# Minibinder design against a YncE family protein

The target was a YncE family protein from Mycolicibacterium hassiacum.

Target sequence: MLVSISPDEEYFYLLRAGFAVEMATIDDGEPILGIIVPGAIPGALAAGPSGHVAYALSGEEQALYRLDFDNRTRDSLQLGVAPRRVVATDNYVFVGHDTQLSVVDVRSWTVISTLPLAAGTRDMALSADGSYLYVAGHQVVQVFSVADLVARVETEVAV

Starting binder sequence: SPPSDMEIPITDALRAAARRATEEFLRGRPPDDPAHWVRLTFRELRRVAPDLPDDALAAIIRVLGPRGLSFYVDEYVRRRLRQ

Co-folded model of the target and the binder:
């Protein structure tokens, strides 16, 4: 899968051979920079909205990877269940599974909530303005308000 | 404060609309233009579901269409909203 950072962006991200996420220059003479994601899931790749950050999923490790192409670093986060799809905002990463949705806070780099999914995740996308999350199963599309997702998280974490 | 947990069923009418779009796409040559397939499918789904927002139709297309077309669906919606 190919993801462009912006309409006039000279860089894009691609998953090669199931294990390397590369940031590539479209123009001549610029290096291709790659970061290994062990057991990367094809088609499960999200560009961060800003900077040179991408998110990928490892099926083998059941993990979310944050890939920083400026610093050439990777951070993994264990999810504990098999992931299927990923989308990202500046502040949150959403991971769709077969029976649940994981909410990851980018700043703390932790899973801050899980919510049940009735129909699983065949695909997932944010609305164009980022205010809604569409989790598309085979029979039904579930729609979540992003603001309500993060408000529920704050309530659940408070003890 | 109630959550907006809304569900959009993928009805037989929506599935039939997607099939009609695919049939029209295959009659037009060449069938190697994914953006054209997306446009036709969006049009046919809109006829059946006039009140759903573009992002909802895009989510339905992601389920009903071939898996390799998600990029083209996202780009189509982005272009429509930027106009």
């Amino acid at each position: 899968m190919l993801v462009s950072i912006s309409p006039d962006e000279e860089y894009f991200y691609l998953l090669r051979a199931g294990f390397a996420v590369e940031m590539a220059t479209i123009d001549d003479g610029e290096p291709i920079l790659g970061i290994i994601v062990p057991g990367a899931i094809p088609g499960a790749l999200a560009a961060g909205p800003s900077g040179h950050v991408a998110y990928a999923l490892s099926g083998e490790e059941q993990a979310l990877y944050r890939l920083d192409f400026d610093n050439r670093t990777r951070d993994s986060l264990q999810l504990g269940v098999a992931p299927r799809r990923v989308v990202a905002t500046d502040n949150y990463v959403f991971v769709g599974h077969d029976t649940q949705l994981s909410v990851v806070d980018v700043r703390s780099w932790t899973v801050i909530s899980t919510l049940p999914l009735a129909a699983g995740t065949r695909d997932m996308a944010l609305s164009a303005d980022g205010s809604y999350l569409y989790v598309a199963g085979h029979q039904v599309v579930q729609v979540f308000s992003v603001a309500d997702l993060v408000a529920r998280v704050e309530t659940e974490v408070a003890v | 404060s109630p959550p907006s947990d809304m569900e959009i069923p993928i009805t037989d009418a929506l599935r039939a609309a997607a099939r009609r779009a695919t049939e029209e796409f295959l009659r037009g040559r060449p069938p190697d233009d994914p953006a054209h397939w997306v446009r036709l499918t969006f049009r046919e789904l809109r006829r059946v579901a006039p009140d759903l927002p573009d992002d909802a139709l895009a989510a339905i297309i992601r389920v009903l269409g071939p898996r390799g077309l998600s990029f083209y669906v996202d780009e189509y919606v982005r272009r429509r909203l930027r106009q």

All structures and binding effects here were predicted by computation, not measured experimentally.

## Round 1: Met6, Ala56 and Arg62

Mutating the binder's Met6 to Tyr, Ala56 to Met and Arg62 to Tyr was predicted to diminish binding sharply. The complex could no longer be placed reliably. In the starting design, Met6 had paired its backbone with target Val143, while the third helix set Ala56 against target Tyr134 and Arg62 in a salt bridge with target Asp123. Tyrosine cannot supply that charge, but any of the mutations could have been responsible.

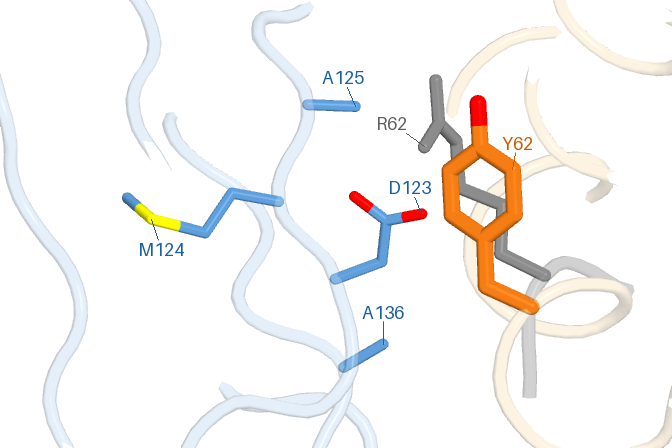
Arg62 to Tyr near target Asp123 and Ala125, with the old side chain gray, the new one orange and target residues blue. Only one of the repeated predictions is pictured each time, with dashes for its possible hydrogen bonds; the text goes by what most predictions agree on, which may be fewer bonds.

## Round 2: Pro9

Pro9 to Ala left predicted binding about level and was not kept. Either residue in this strand position only grazed target Gln139 and Val140, and contacts gained elsewhere came with losses.

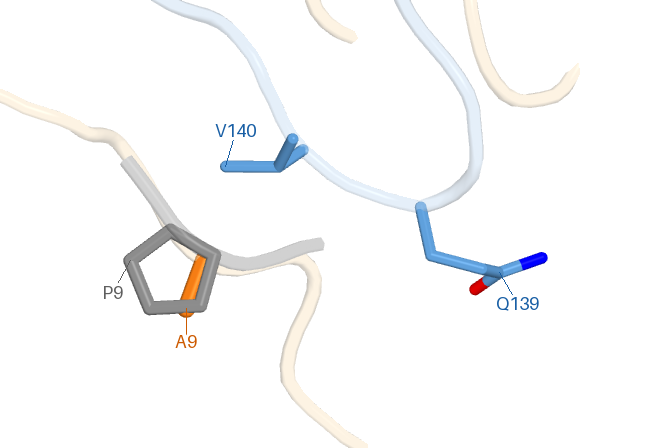
Pro9 to Ala beside target Gln139 and Val140.

## Round 3: Met6, Pro9 and Asp55

With Met6 to Ile, Pro9 to Leu and Asp55 to Ser, the binder came out far behind in the prediction. No dependable pose emerged. Asp55, in the third helix, had rested on target Ser127 and Tyr134 and hydrogen-bonded to the backbone of target Ala128. Serine may be too short for this, though its effect was not isolated.

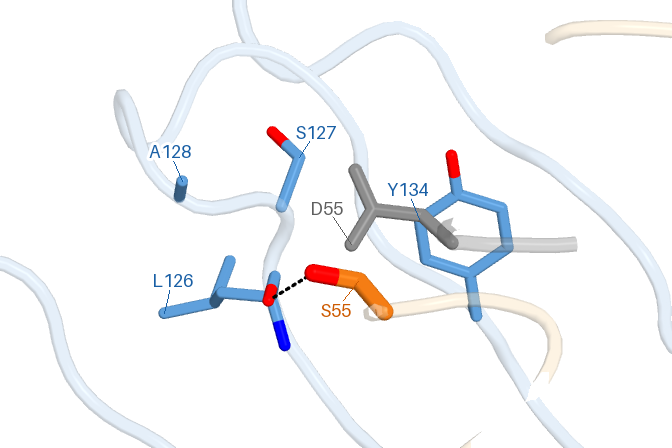
Asp55 to Ser near target Ser127, Ala128 and Tyr134.

## Round 4: Glu75

Glu75 to Leu was predicted to boost binding and gave the new working design. Glutamate at this fourth-helix position had made no lasting target contact, and leucine only brushed target Ile5. However, binder Arg78 gained hydrogen bonds to the backbone of target Ile5 and Ser6. Replacing a charge with a nonpolar side chain may have let the helix settle closer.

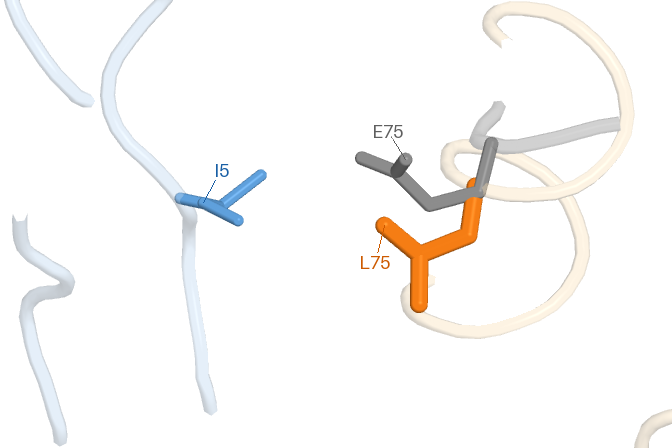
Glu75 to Leu near target Ile5.

## Round 5: Ala56

Ala56 to Ser came out behind the working design in the prediction. Alanine had packed against target Tyr134, whereas serine hydrogen-bonded to it. The new bond may not have repaid the cost of drawing a hydroxyl out of water, and serine also supports helices less well.

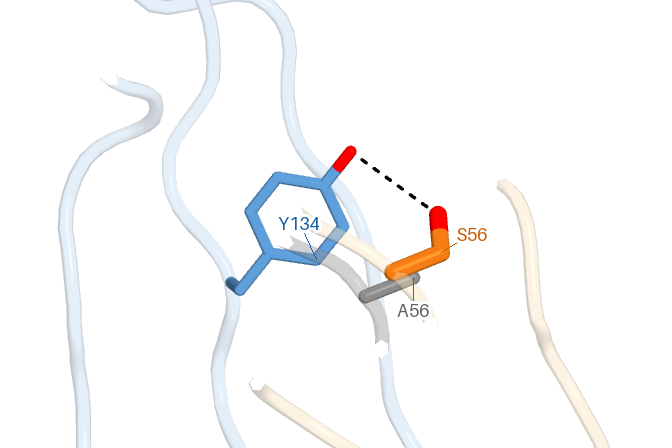
Ala56 to Ser beside target Tyr134.

## Round 6: Ala59

Changing Ala59 to Gly was predicted to diminish binding. The alanine methyl, on the third helix, had nestled against target Tyr134 and Val141, while glycine scarcely reached target Ala136 and Val141. Binder Ile10, Arg15 and Ala56 also lost contacts, suggesting that a gap or a more flexible helix loosened the surrounding interface.

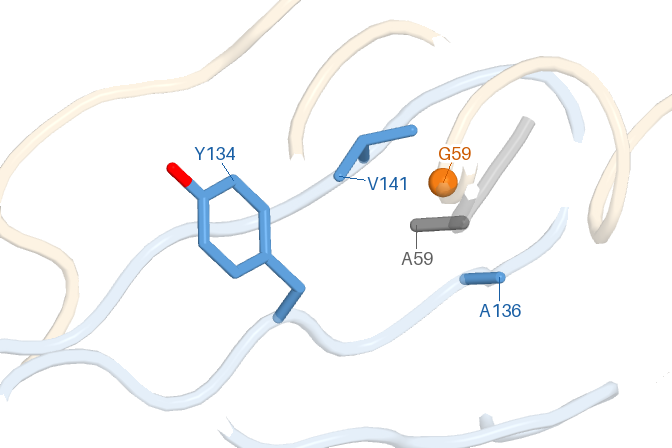
Ala59 to Gly near target Tyr134, Ala136 and Val141.

## Round 7: Pro2, Ile10 and Leu75

Pro2 to Val, Ile10 to Ser and Leu75 to Met together fell far behind in the prediction. The binder's placement became uncertain. Pro2 and Leu75 had touched the target little if at all, but Ile10, just past the binder's strand, had covered target Gln139, Val140 and Val141. Losing that hydrophobic bulk is a plausible but unproven cause.

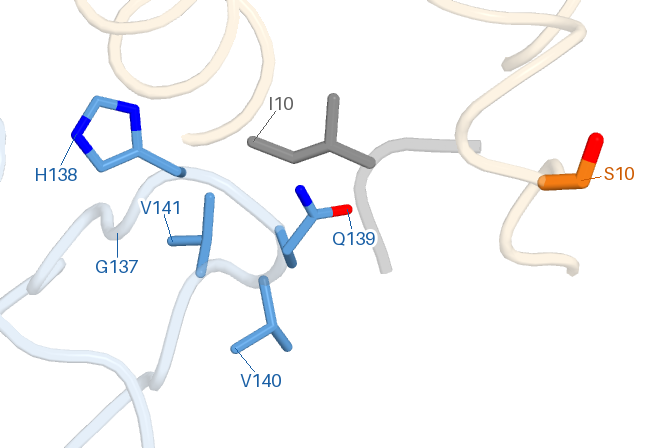
Ile10 to Ser, laid onto the earlier design's pose, near target Gln139, Val140 and Val141.

## Round 8: Asp5, Glu7 and Arg19

Combining Asp5 to Leu, Glu7 to Arg and Arg19 to Ala was predicted to boost binding, and all were carried forward. In the binder's strand, Asp5 had hydrogen-bonded to the backbone of target Val143 and Ser145 but sat near the like charge of target Asp148. Leucine packed on target Phe144 instead. Arg7 kept glutamate's contact with target Val140 but not Gln142, and position 19 stayed off the interface. Trading repulsion for hydrophobic packing may have helped, though no mutation was tested alone.

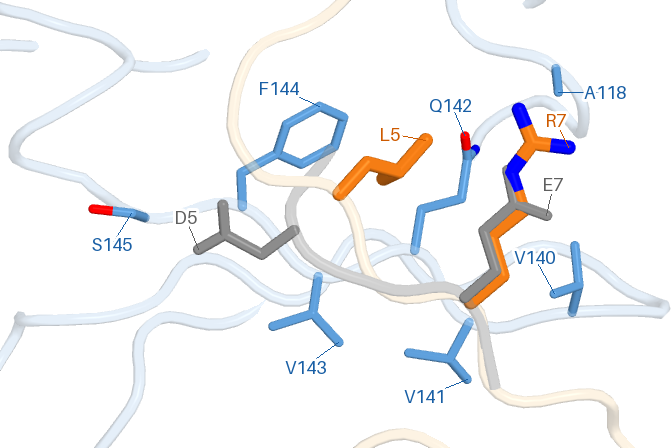
Asp5 to Leu and Glu7 to Arg along target Val140 to Ser145.

## Round 9: Trp37

Predicted binding hardly moved with Trp37 to Arg, and the working design stood. Neither side chain, on the second helix, made lasting contact with the target.

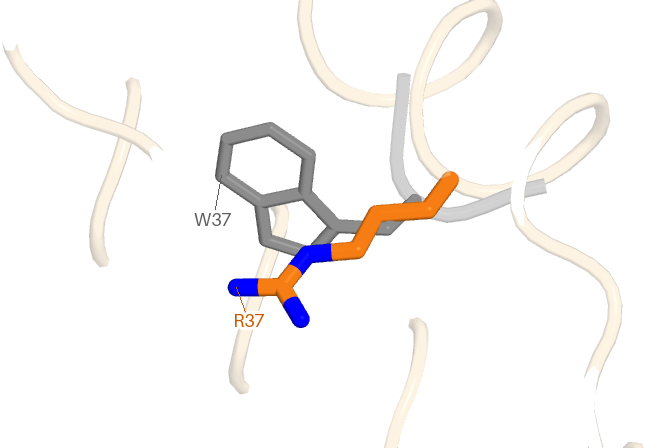
Trp37 to Arg, with no target residue close enough to be drawn.

## Round 10: Ser4, Met6 and Glu23

The variant with Ser4 to Ala, Met6 to Glu and Glu23 to Ala came out behind in the prediction. Ala4, just before the strand, packed on target Phe144, which serine had only skimmed. Glu6 preserved methionine's backbone pairing and packing with target Val143, and first-helix position 23 remained off the interface. These contacts did not explain the setback.

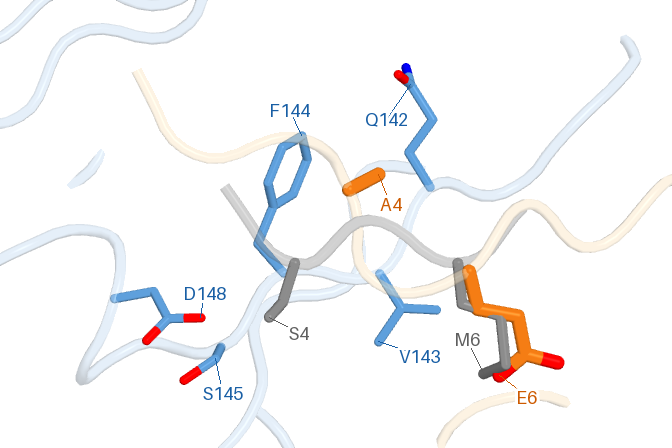
Met6 to Glu and Ser4 to Ala near target Val143 and Phe144.

## Round 11: Ser4, Met6 and Gly65

Ser4 to Ala, Met6 to Glu and Gly65 to Leu came out ahead in the prediction and became the working design. Ala4 and Glu6 behaved as in round 10, so the difference lay in adding Leu65, keeping Glu23, or both. Gly65 had grazed target Arg122, but leucine made no lasting contact. Binder Arg67 gained packing on target Arg85, while binder Val63 left target His138. Leucine may have acted indirectly by restraining its loop.

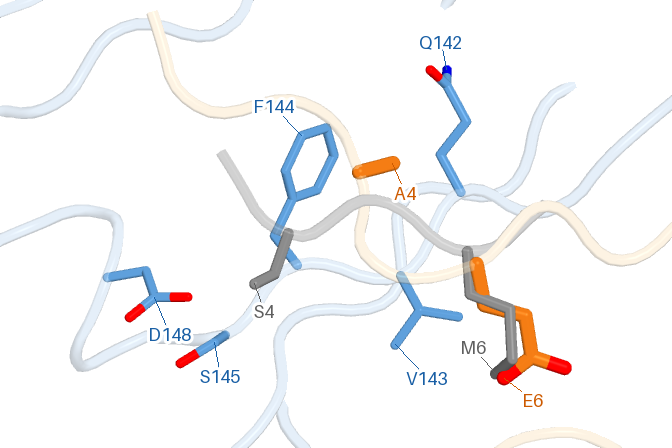
Met6 to Glu and Ser4 to Ala beside target Gln142 to Ser145.

## Round 12: Glu6, Phe71 and Leu81

Glu6 to Ala, Phe71 to Tyr and Leu81 to Ile made little difference to predicted binding and were not adopted. Ala6 retained the pairing and packing with target Val143, suggesting that this position needs no long side chain. On the fourth helix, Tyr71 kept phenylalanine's contact with target Ile5 but not Val3, and Ile81 took leucine's place against target Ala128.

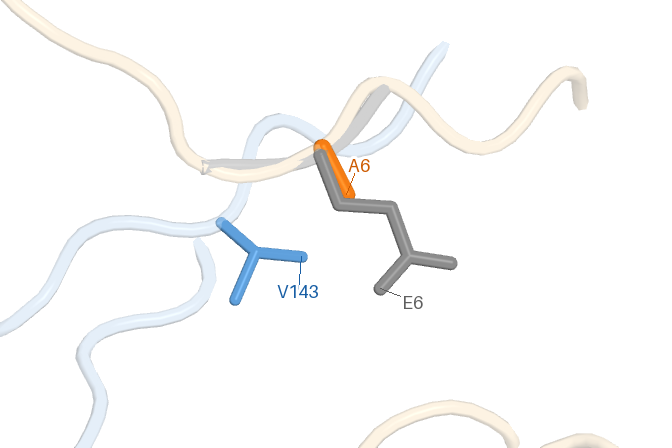
Glu6 to Ala beside target Val143.

## Round 13: Ile60, Asp74 and Arg78

A large loss of binding was predicted for Ile60 to Glu, Asp74 to Asn and Arg78 to Ala. No trustworthy pose remained. Ile60 and Asp74 had lain only lightly against target Val141 and Ile5, respectively. Arg78 had bonded to the backbone of target Ile5 and Ser6 and formed a salt bridge with target Glu9, which alanine's side chain cannot do. A new charge at position 60 might also have disturbed the fold.

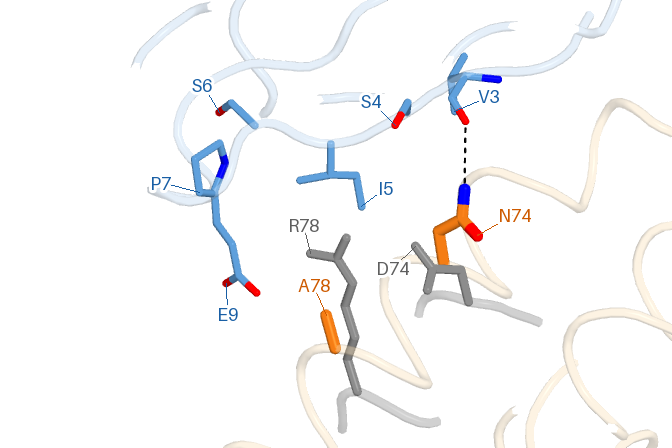
Arg78 to Ala and Asp74 to Asn near target Ile5, Ser6 and Glu9.

## Round 14: Asp55

On its own, Asp55 to Asn was predicted to diminish binding. Asparagine still packed on target Ser127 and Tyr134 but lost the hydrogen bond to the backbone of target Ala128. New contacts from binder Arg7 and Arg79 evidently did not compensate. A carboxylate may be the better acceptor for this loop, consistent with serine's showing in round 3.

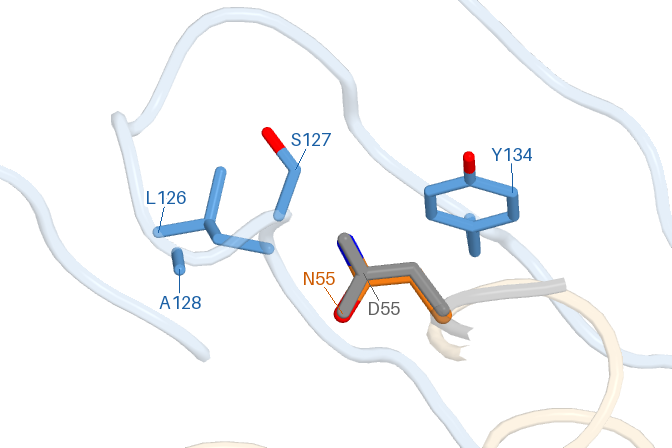
Asp55 to Asn near target Ser127, Ala128 and Tyr134.

## Round 15: Pro2, Leu5 and Ala56

Pro2 to Trp, Leu5 to Ala and Ala56 to Met put the binder far behind in the prediction. Pro2 had by now come to rest on target Leu115 and Arg152, and tryptophan kept only Leu115. Leu5 had spanned target Tyr132, Phe144 and Ser145 and paired with the backbone of target Val143, whereas alanine retained only Phe144. Met56 still touched target Tyr134. Binder Ala4, Glu6 and Ile8 also lost packing, suggesting a loosened strand, though the cause was not isolated.

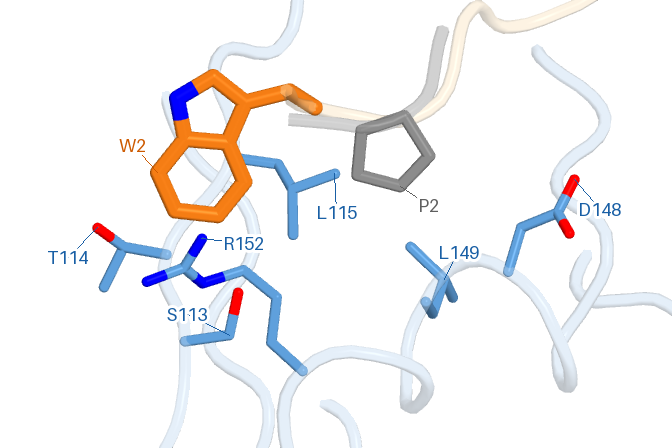
Pro2 to Trp near target Leu115 and Arg152.

## Round 16: Pro2, Ile8 and Ala56

Together, Pro2 to Ile, Ile8 to Leu and Ala56 to Val were predicted to diminish binding greatly. Each kept its contacts, and Leu8 added packing on target Val141. The binder gained contacts with target Arg122, but binder Ile10 lost its packing on target Val140 and Val141, and binder Arg15 lost its bond to the backbone of target His138. Altered side-chain shapes may have shifted the fit.

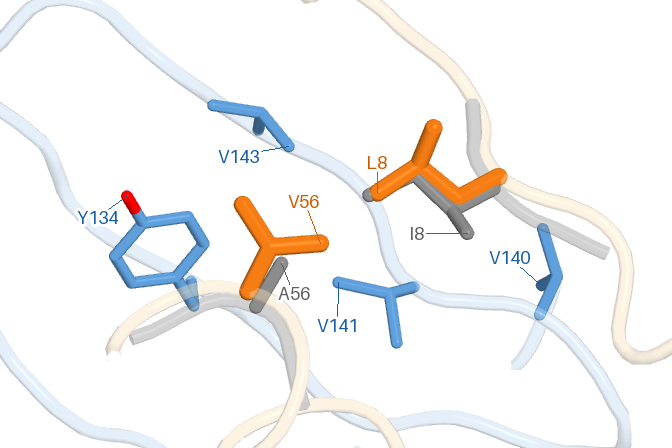
Ile8 to Leu and Ala56 to Val near target Tyr134, Val141 and Val143.

## The final design

The best design came from round 11 and also carried the mutations of rounds 4 and 8. It came out far ahead of the starting binder in the prediction, with a confidently modelled interface.

Final binder sequence: SPPALERIPITDALRAAAARATEEFLRGRPPDDPAHWVRLTFRELRRVAPDLPDDALAAIIRVLLPRGLSFYVDLYVRRRLRQ

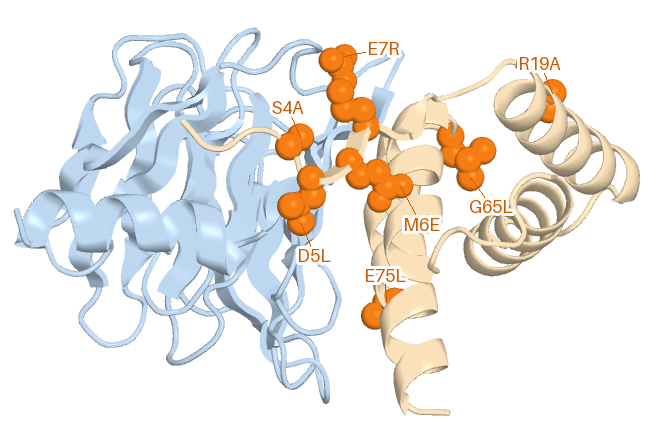
The whole final complex, with the target pale blue, the binder pale orange and side chains that differ from the start as orange spheres.

## What this target wants

The predictions favored a binder strand and adjoining loop paired backbone to backbone with target Gln139, Val141 and Val143. Hydrophobic Leu5, Ile8 and Ile10 packed along it, while position 6 accommodated methionine, glutamate or alanine.

On the third helix, they favored small nonpolar residues at 56 and 59 against target Tyr134, aspartate at 55 for the backbone of target Ala128, and arginine at 62 opposite target Asp123. On the fourth, they favored leucine over glutamate at 75, with Arg78 reaching the backbone of target Ile5 and Ser6 and the charge of target Glu9.

Single mutations argued against Asn55, Ser56 and Gly59. Evidence from combined mutations, which is less certain, argued against bulk at 56, small residues at 5 and 10, an acid near target Asp148, and removing Arg62 or Arg78.